A binder for this site on the DUF4276 family protein from Bacteroidetes/Chlorobi group bacterium ChocPot_Mid had to reconcile two kinds of chemistry: a helix with exposed leucine and phenylalanine side chains, and neighbouring loops and strands where charged groups lay among aromatic rings. Every structure and binding outcome described here was computed, and none was measured.

Target sequence: MINKLYIFVEGNDDELFFKTIVIPILREKYSDIEIIQYAQMKKEKVELFILSINTLRFDYILLADIDFFKSVKQKKKYLETRFNNLNPELIYIVIREIESWYFAGISDEQSREFGIKPMKNTNDLVKEEFNLLYHKKFKSRIDFMLELLKDYSIKSAMQKNDSFAFFARNFLFE

Starting minibinder, 66 residues: RPLPKEERLERERRKRGGDSPADRKYLREMRKYREALLELAKKSSGPARRRARRVAERILKILRDN

A model of the two together, with the target as the first chain:
């Protein structure tokens, strides 16, 4: 039986984060890991994908931003309604957006080296604020993101972002 | 309230039309799944066999439409 995991993510920034930080850890548990960008797919295609995975008894998780929902519970309920056959226990909510997970892995020392004021936590870091952090110090947004991932600290991220800490404790290191 | 992010992104994709890399990857995985589901059905009986065949048939319809 193949030990296979599917990771449903929104887009390119999520995929880059998962390929770089998360998948290397998961290689201990899974011999085959595939990332599926679901956000631009018709919901019926996502539903059939999930149904097929469940029927073949492969594993999956789905990542989504909290968006404008008031709570993780409310966002999960919405996703269950949108995607038939989605198991809510396999949904992990990013608060506020994936960029907050990128910056959470940076120590105070590294932040100062980048010329960025260290943050105690990234729980409220939104994309607009993130996009202002790399101004003039870096050639591009993608170059900044790659720099954040180079010396990424899982320990730092778990201390600085609550949604990442939940994901790590309940999936990565369970 | 604005549309949830998932609905907004799907609508934006629909407006652009055409095939995306995600759509091509989807079709590749669906072909693999159909084959695996047919094999599962051969090794299964009762409800498990019916479920595997039903899902394989749904995949075939998608593949024929693309």
């Amino acid at each position: 039986m193949i030990n296979k995991l599917y990771i449903f993510v929104e887009g390119n920034d999520d995929e880059l984060f998962f390929k770089t930080i998360v998948i290397p850890i998961l290689r201990e548990k899974y011999s085959d890991i595939e990332i599926i960008q679901y956000a631009q797919m018709k919901k019926e295609k996502v539903e059939l994908f999930i149904l097929s995975i469940n029927t073949l008894r492969f594993d999956y998780i789905l990542l989504a931003d909290i968006d404008f929902f008031k709570s993780v519970k409310q966002k999960k309920k919405y996703l269950e309604t949108r995607f038939n056959n989605l198991n809510p226990e396999l949904i992990y909510i990013v608060i506020r957006e994936i960029e907050s997970w990128y910056f959470a892995g940076i120590s105070d020392e590294q932040s100062r080296e980048f010329g960025i004021k260290p943050m105690k936590n990234t729980n409220d870091l939104v994309k607009e604020e993130f996009n202002l952090l790399y101004h003039k110090k870096f050639k591009s947004r993608i170059d900044f993101m790659l720099e954040l991932l180079k010396d990424y600290s899982i320990k730092s991220a778990m201390q600085k972002n609550d949604s990442f800490a939940f994901f790590a404790r309940n999936f990565l290191f369970e | 309230r604005p549309l949830p992010k998932e609905e907004r992104l799907e609508r934006e994709r629909r407006k652009r039309g055409g095939d995306s890399p995600a759509d091509r990857k989807y079709l590749r995985e669906m072909r693999k799944y159909r084959e695996a589901l047919l094999e599962l059905a051969k090794k299964s009986s009762g409800p498990a066999r019916r479920r595997a065949r039903r899902v394989a048939e749904r995949i075939l319809k998608i593949l024929r439409d693309n």

The binder's N-terminal loop and first helix lay against the target's loops, while its second and third helices covered the nonpolar helical face. Each candidate was made from, and compared with, the working design, meaning the best one so far.

Glu6Asp, in the first helix, was predicted to be tolerated but was not kept. The shorter acid traded a salt bridge with target Lys75 for one with Arg82 and rested against Tyr38 and Ala39. It also lay near the target acids Glu10 and Asp67, so gains and losses may have balanced.

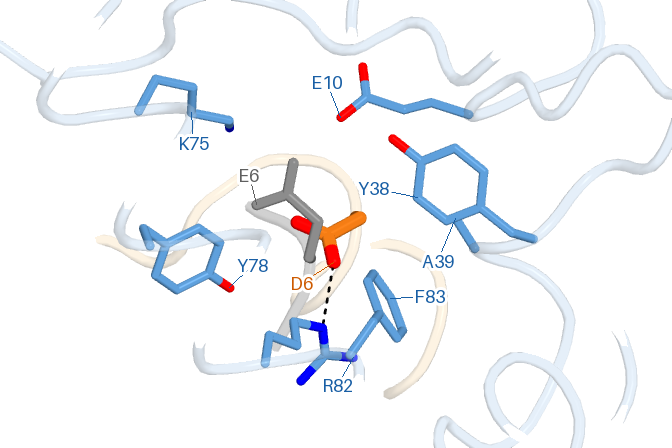
Glu6Asp near target Tyr38, Ala39, Lys75 and Arg82, with the old side chain gray, the new one orange and target residues blue. Only one of the repeated predictions is pictured each time, with dashes for its possible hydrogen bonds; a bond that most other predictions lack is treated as absent in the text.

Leu40Lys, in the second helix, was predicted to be damaging and was discarded. Leucine had leaned on target Thr55, whereas lysine found no lasting partner, and binder Asp23 lost its salt bridge to target Lys45. A charged group probably suited this edge of the nonpolar face poorly.

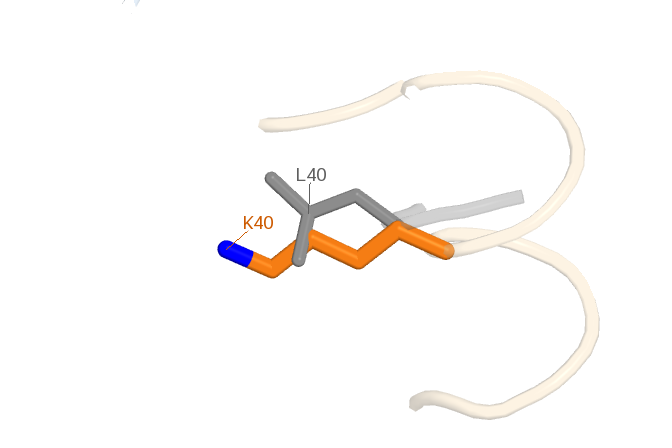
Leu40Lys with the old binder superimposed on the new pose, and no target residue near enough to draw.

Ile62Ser, in the third helix, was predicted to be advantageous and entered the working design. Both side chains only grazed target Leu48, so the local contacts did not explain the gain. Elsewhere, binder Ala22 came against target Gln40, and binder Glu29 against target Tyr6.

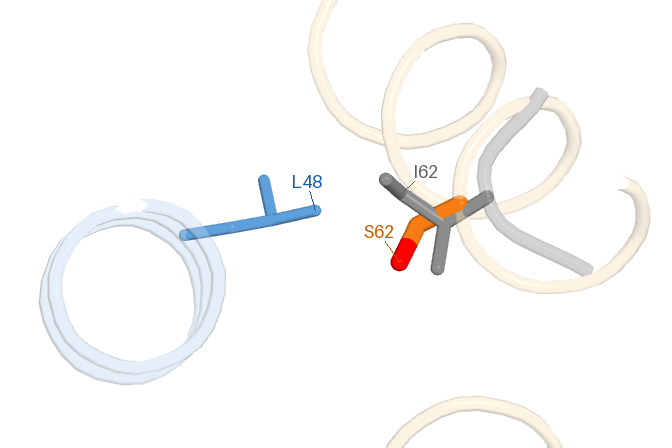
Ile62Ser beside target Leu48.

In the N-terminal loop, Pro4Thr was predicted to be advantageous and was carried forward. Proline had touched target Phe68, Phe69 and Tyr78, while threonine lay against Asp67 and Phe68. Binder Arg1 now reached target Phe68, and binder Lys5 exchanged a salt bridge with target Glu10 for one with Asp14. Freeing the backbone from the proline ring may have let this segment settle better.

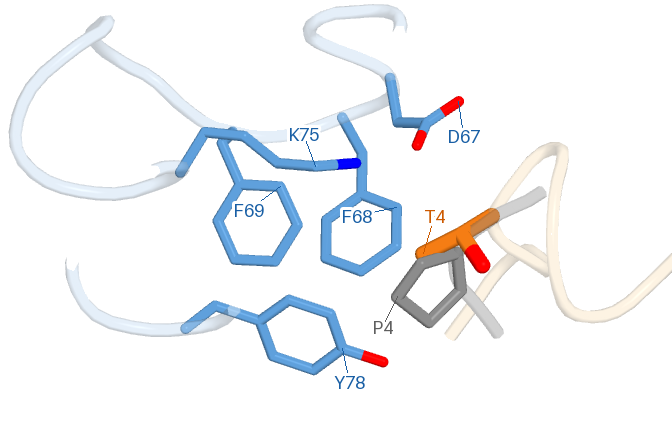
Pro4Thr among target Asp67, Phe68, Phe69 and Tyr78.

Tyr26Met + Tyr33Gln, both in the second helix, gave a candidate predicted to be advantageous, which became the working design. Methionine preserved the contacts with target Met41, Lys45 and Phe49 and added Ile36, as a flexible nonpolar chain might. Glutamine gave up target Tyr6 and Phe58, stayed against Phe49 and Leu56, and hydrogen-bonded to Ser52. Binder Lys25 also gained a salt bridge to target Glu15. Neither swap could be credited alone.

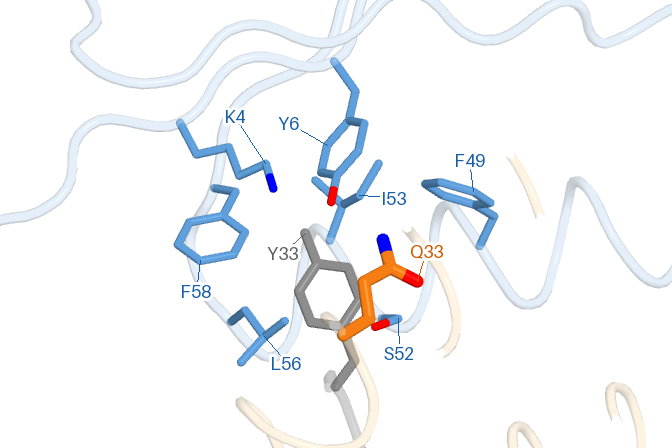
Tyr33Gln with target Tyr6, Phe49, Ser52, Leu56 and Phe58.

The third-helix pair Ile59Val + Ser62Asn was predicted to be tolerated, leaving the working design unchanged. The smaller valine still reached target Leu48. Asparagine, like serine by this stage, hydrogen-bonded to target Lys45, and it also touched Leu48, so both positions largely kept their roles.

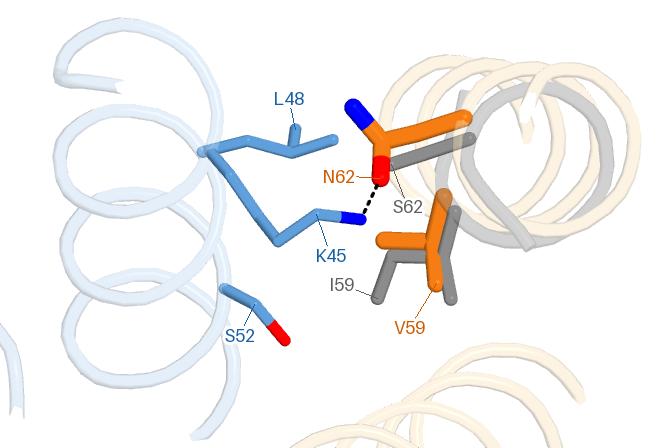
Ile59Val + Ser62Asn near target Lys45, Leu48 and Ser52.

Thr4Ile + Gln33Met was predicted to be neutral and was set aside. Isoleucine added target Tyr78 to the loop's contacts. Methionine replaced the hydrogen bond to target Ser52 with broader packing that took in Tyr6 and Ile53, perhaps an even exchange of polar for nonpolar contact.

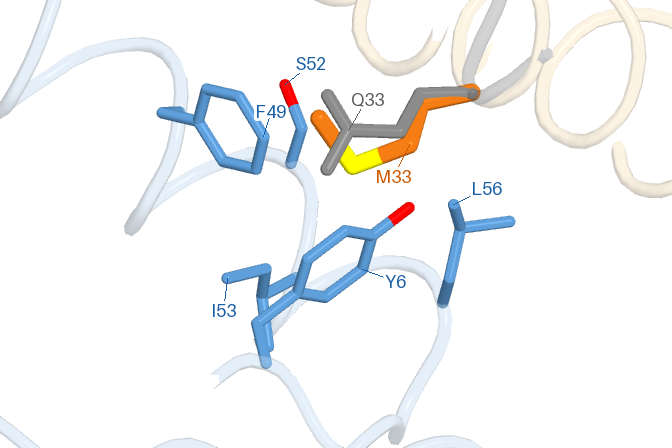
Gln33Met facing target Tyr6, Phe49, Ser52, Ile53 and Leu56.

Predicted to be tolerated, Lys25Arg + Arg58Met did not displace the working design. Arginine at position 25 reproduced lysine's salt bridge to target Glu15 and its hydrogen bond to the Ile35 backbone, suggesting that either cation served. Methionine at position 58 kept target Leu48 and added Leu51, with no evident benefit.

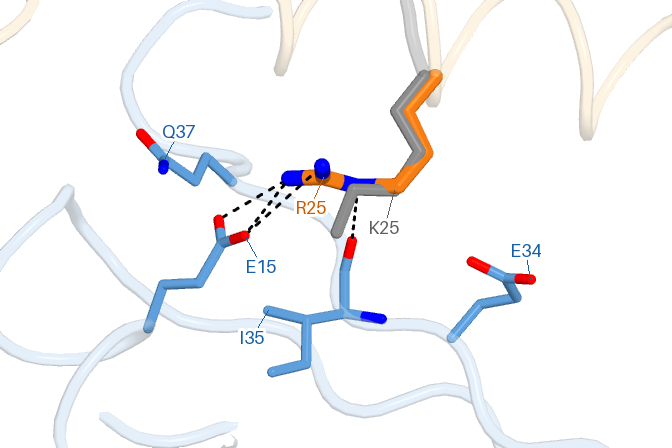
Lys25Arg beside target Glu15, Glu34, Ile35 and Gln37.

Arg8Gln, in the first helix, was predicted to be tolerated and was not adopted. Arginine had formed a salt bridge with target Glu97, and glutamine made no persistent contact. That ion pair apparently contributed little, as is common where water competes for both charges.

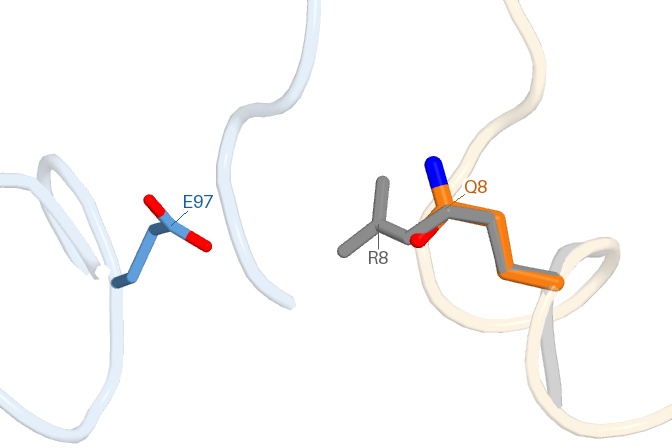
Arg8Gln opposite target Glu97.

For Met26Phe + Gln33Phe, the prediction was no real change, and neither swap was kept. The ring at position 26 held target Met41, Lys45 and Phe49 but lost Ile36. The ring at position 33 spread across target Tyr6, Phe49, Ile53, Leu56 and Phe58 but could not hydrogen-bond to Ser52. Wider aromatic coverage brought no net gain in this pairing.

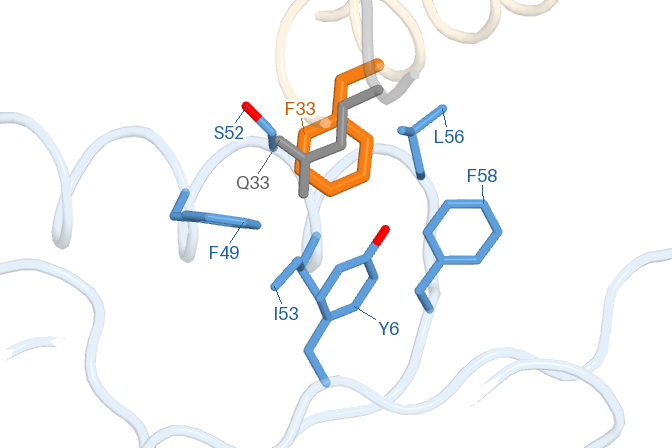
Gln33Phe among target Tyr6, Phe49, Ile53, Leu56 and Phe58.

Leu3Phe + Ile59Met was predicted to be tolerated, and the working design stood. Loop position 3 only brushed target Phe68 with either side chain. Methionine at position 59 retained target Leu48 and extended to Ser52, consistent with a position that accepted nonpolar chains of several sizes.

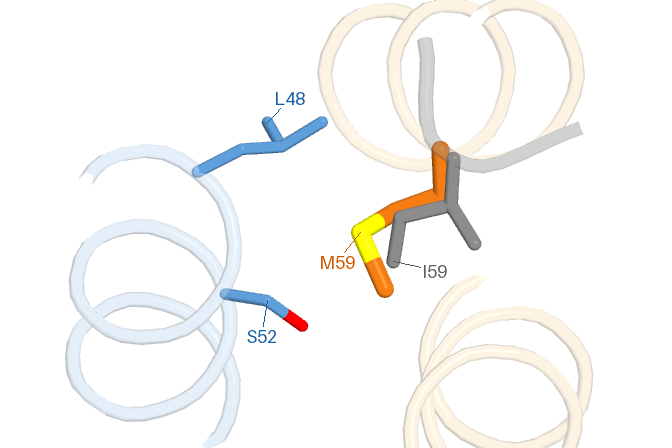
Ile59Met next to target Leu48 and Ser52.

Arg1Ser + Arg13Met was predicted to be tolerated but went no further. The arginines had rested on target Phe68 and Gln40, respectively, and neither replacement held a stable contact. Binder Pro2 and Thr4 also lost their packing against the target loop. The contacts did not explain why these losses cost so little.

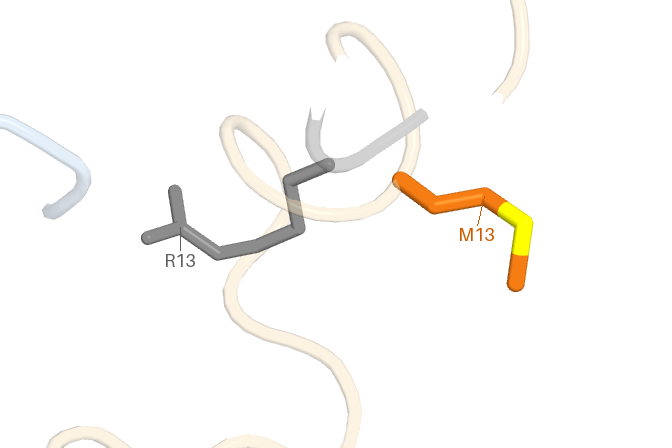
Arg13Met with the old binder overlaid on the new pose, and no target residue close enough to show.

In the second helix, Leu37Gln + Leu40Met was predicted to be neutral and was not retained. Both leucines had covered target Thr55 and Leu56. Glutamine hydrogen-bonded to target Ser52 and Thr55, and both new side chains still touched Leu56. The target's hydroxyl groups probably accommodated the amide, while methionine kept position 40 nonpolar.

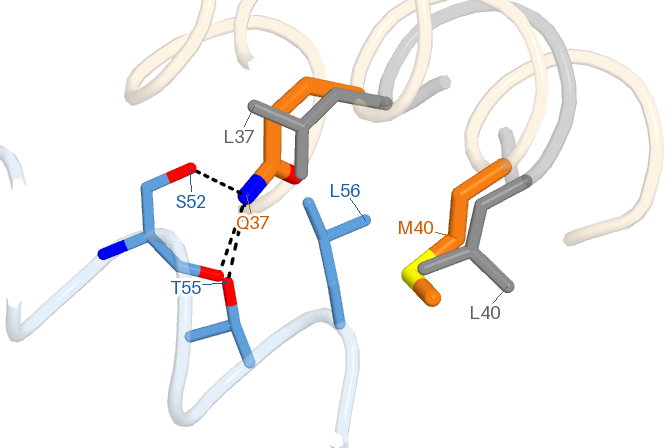
Leu37Gln + Leu40Met against target Ser52, Thr55 and Leu56.

Glu29Ser + Ala52Asn, predicted to be tolerated, left the working design as it was. Serine lost the salt bridge to target Lys4 and the hydrogen bond to Tyr6, but stayed on Phe49 and hydrogen-bonded to Glu34. Relief of repulsion from that acid may have offset the losses. Binder position 52 remained at the fringe of target Thr55.

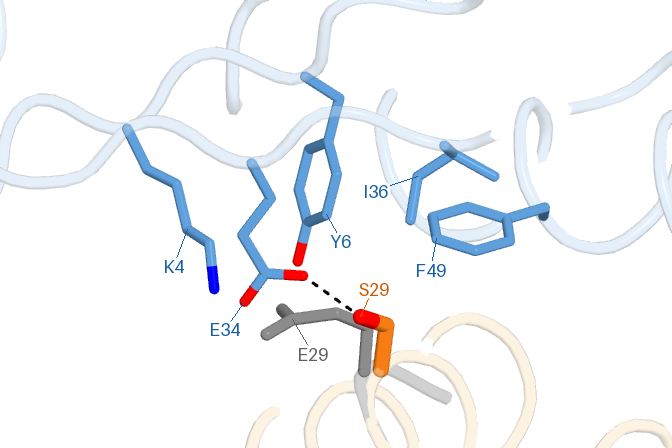
Glu29Ser with target Lys4, Tyr6, Glu34, Ile36 and Phe49.

Thr4Ile on its own was predicted to be tolerated and was not taken up. Isoleucine kept target Asp67 and Phe68 and added Tyr78, while binder Pro2 slipped off Phe68. The threonine hydroxyl thus seemed dispensable, which fitted the idea that the earlier gain came from removing proline.

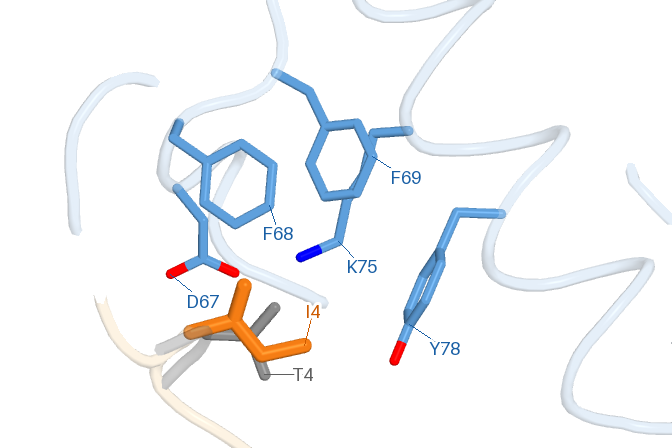
Thr4Ile near target Asp67, Phe68, Phe69 and Tyr78.

Glu29Gln was predicted to make no appreciable difference and was not kept. The amide preserved the hydrogen bond to target Tyr6 and the packing against Tyr6, Glu34, Ile36 and Phe49. It removed both the attraction to target Lys4 and the repulsion from Glu34, which plausibly cancelled.

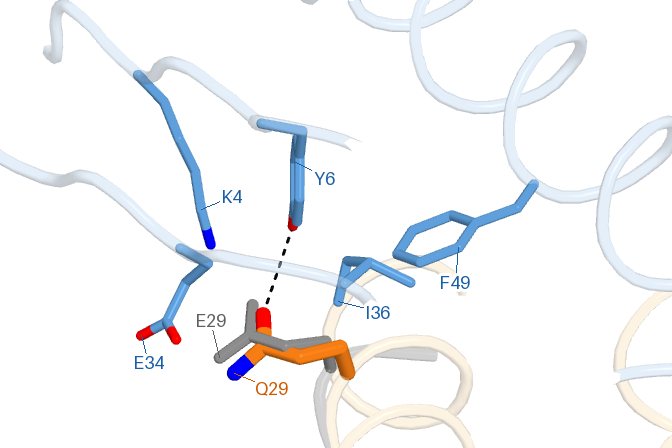
Glu29Gln among target Lys4, Tyr6, Glu34, Ile36 and Phe49.

The best design overall carried Pro4Thr + Tyr26Met + Tyr33Gln + Ile62Ser. It was predicted to be far better than the starting design, and its interface was modelled with confidence.

Final sequence: RPLTKEERLERERRKRGGDSPADRKMLREMRKQREALLELAKKSSGPARRRARRVAERILKSLRDN

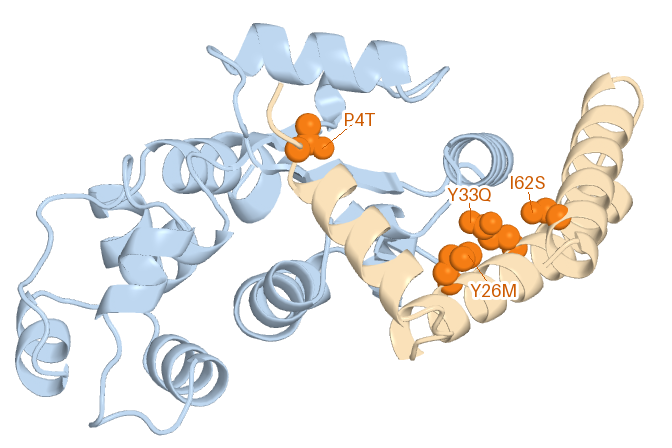
The whole final complex, with the target pale blue, the binder pale orange and the side chains that differ from the start as orange spheres.

The predictions favored an interface built around the target's Leu48, Phe49, Thr55 and Leu56, covered by binder positions 26, 30, 33, 37, 40, 58 and 59. Methionine at 26 with glutamine at 33 was preferred to two tyrosines, although nonpolar alternatives did about as well. Position 40 suited leucine or methionine, position 59 took several nonpolar chains, and glutamine fitted at 33 or 37, where it could reach a target hydroxyl.

Around this core, the predictions favored threonine or isoleucine over proline at binder position 4, and a small polar residue over isoleucine at 62, near target Lys45. Either lysine or arginine served at 25, opposite target Glu15, whereas the binder's charges at 8 and 29 appeared optional. They argued against lysine at position 40, and gave no reason to enlarge side chains merely to touch more of the target.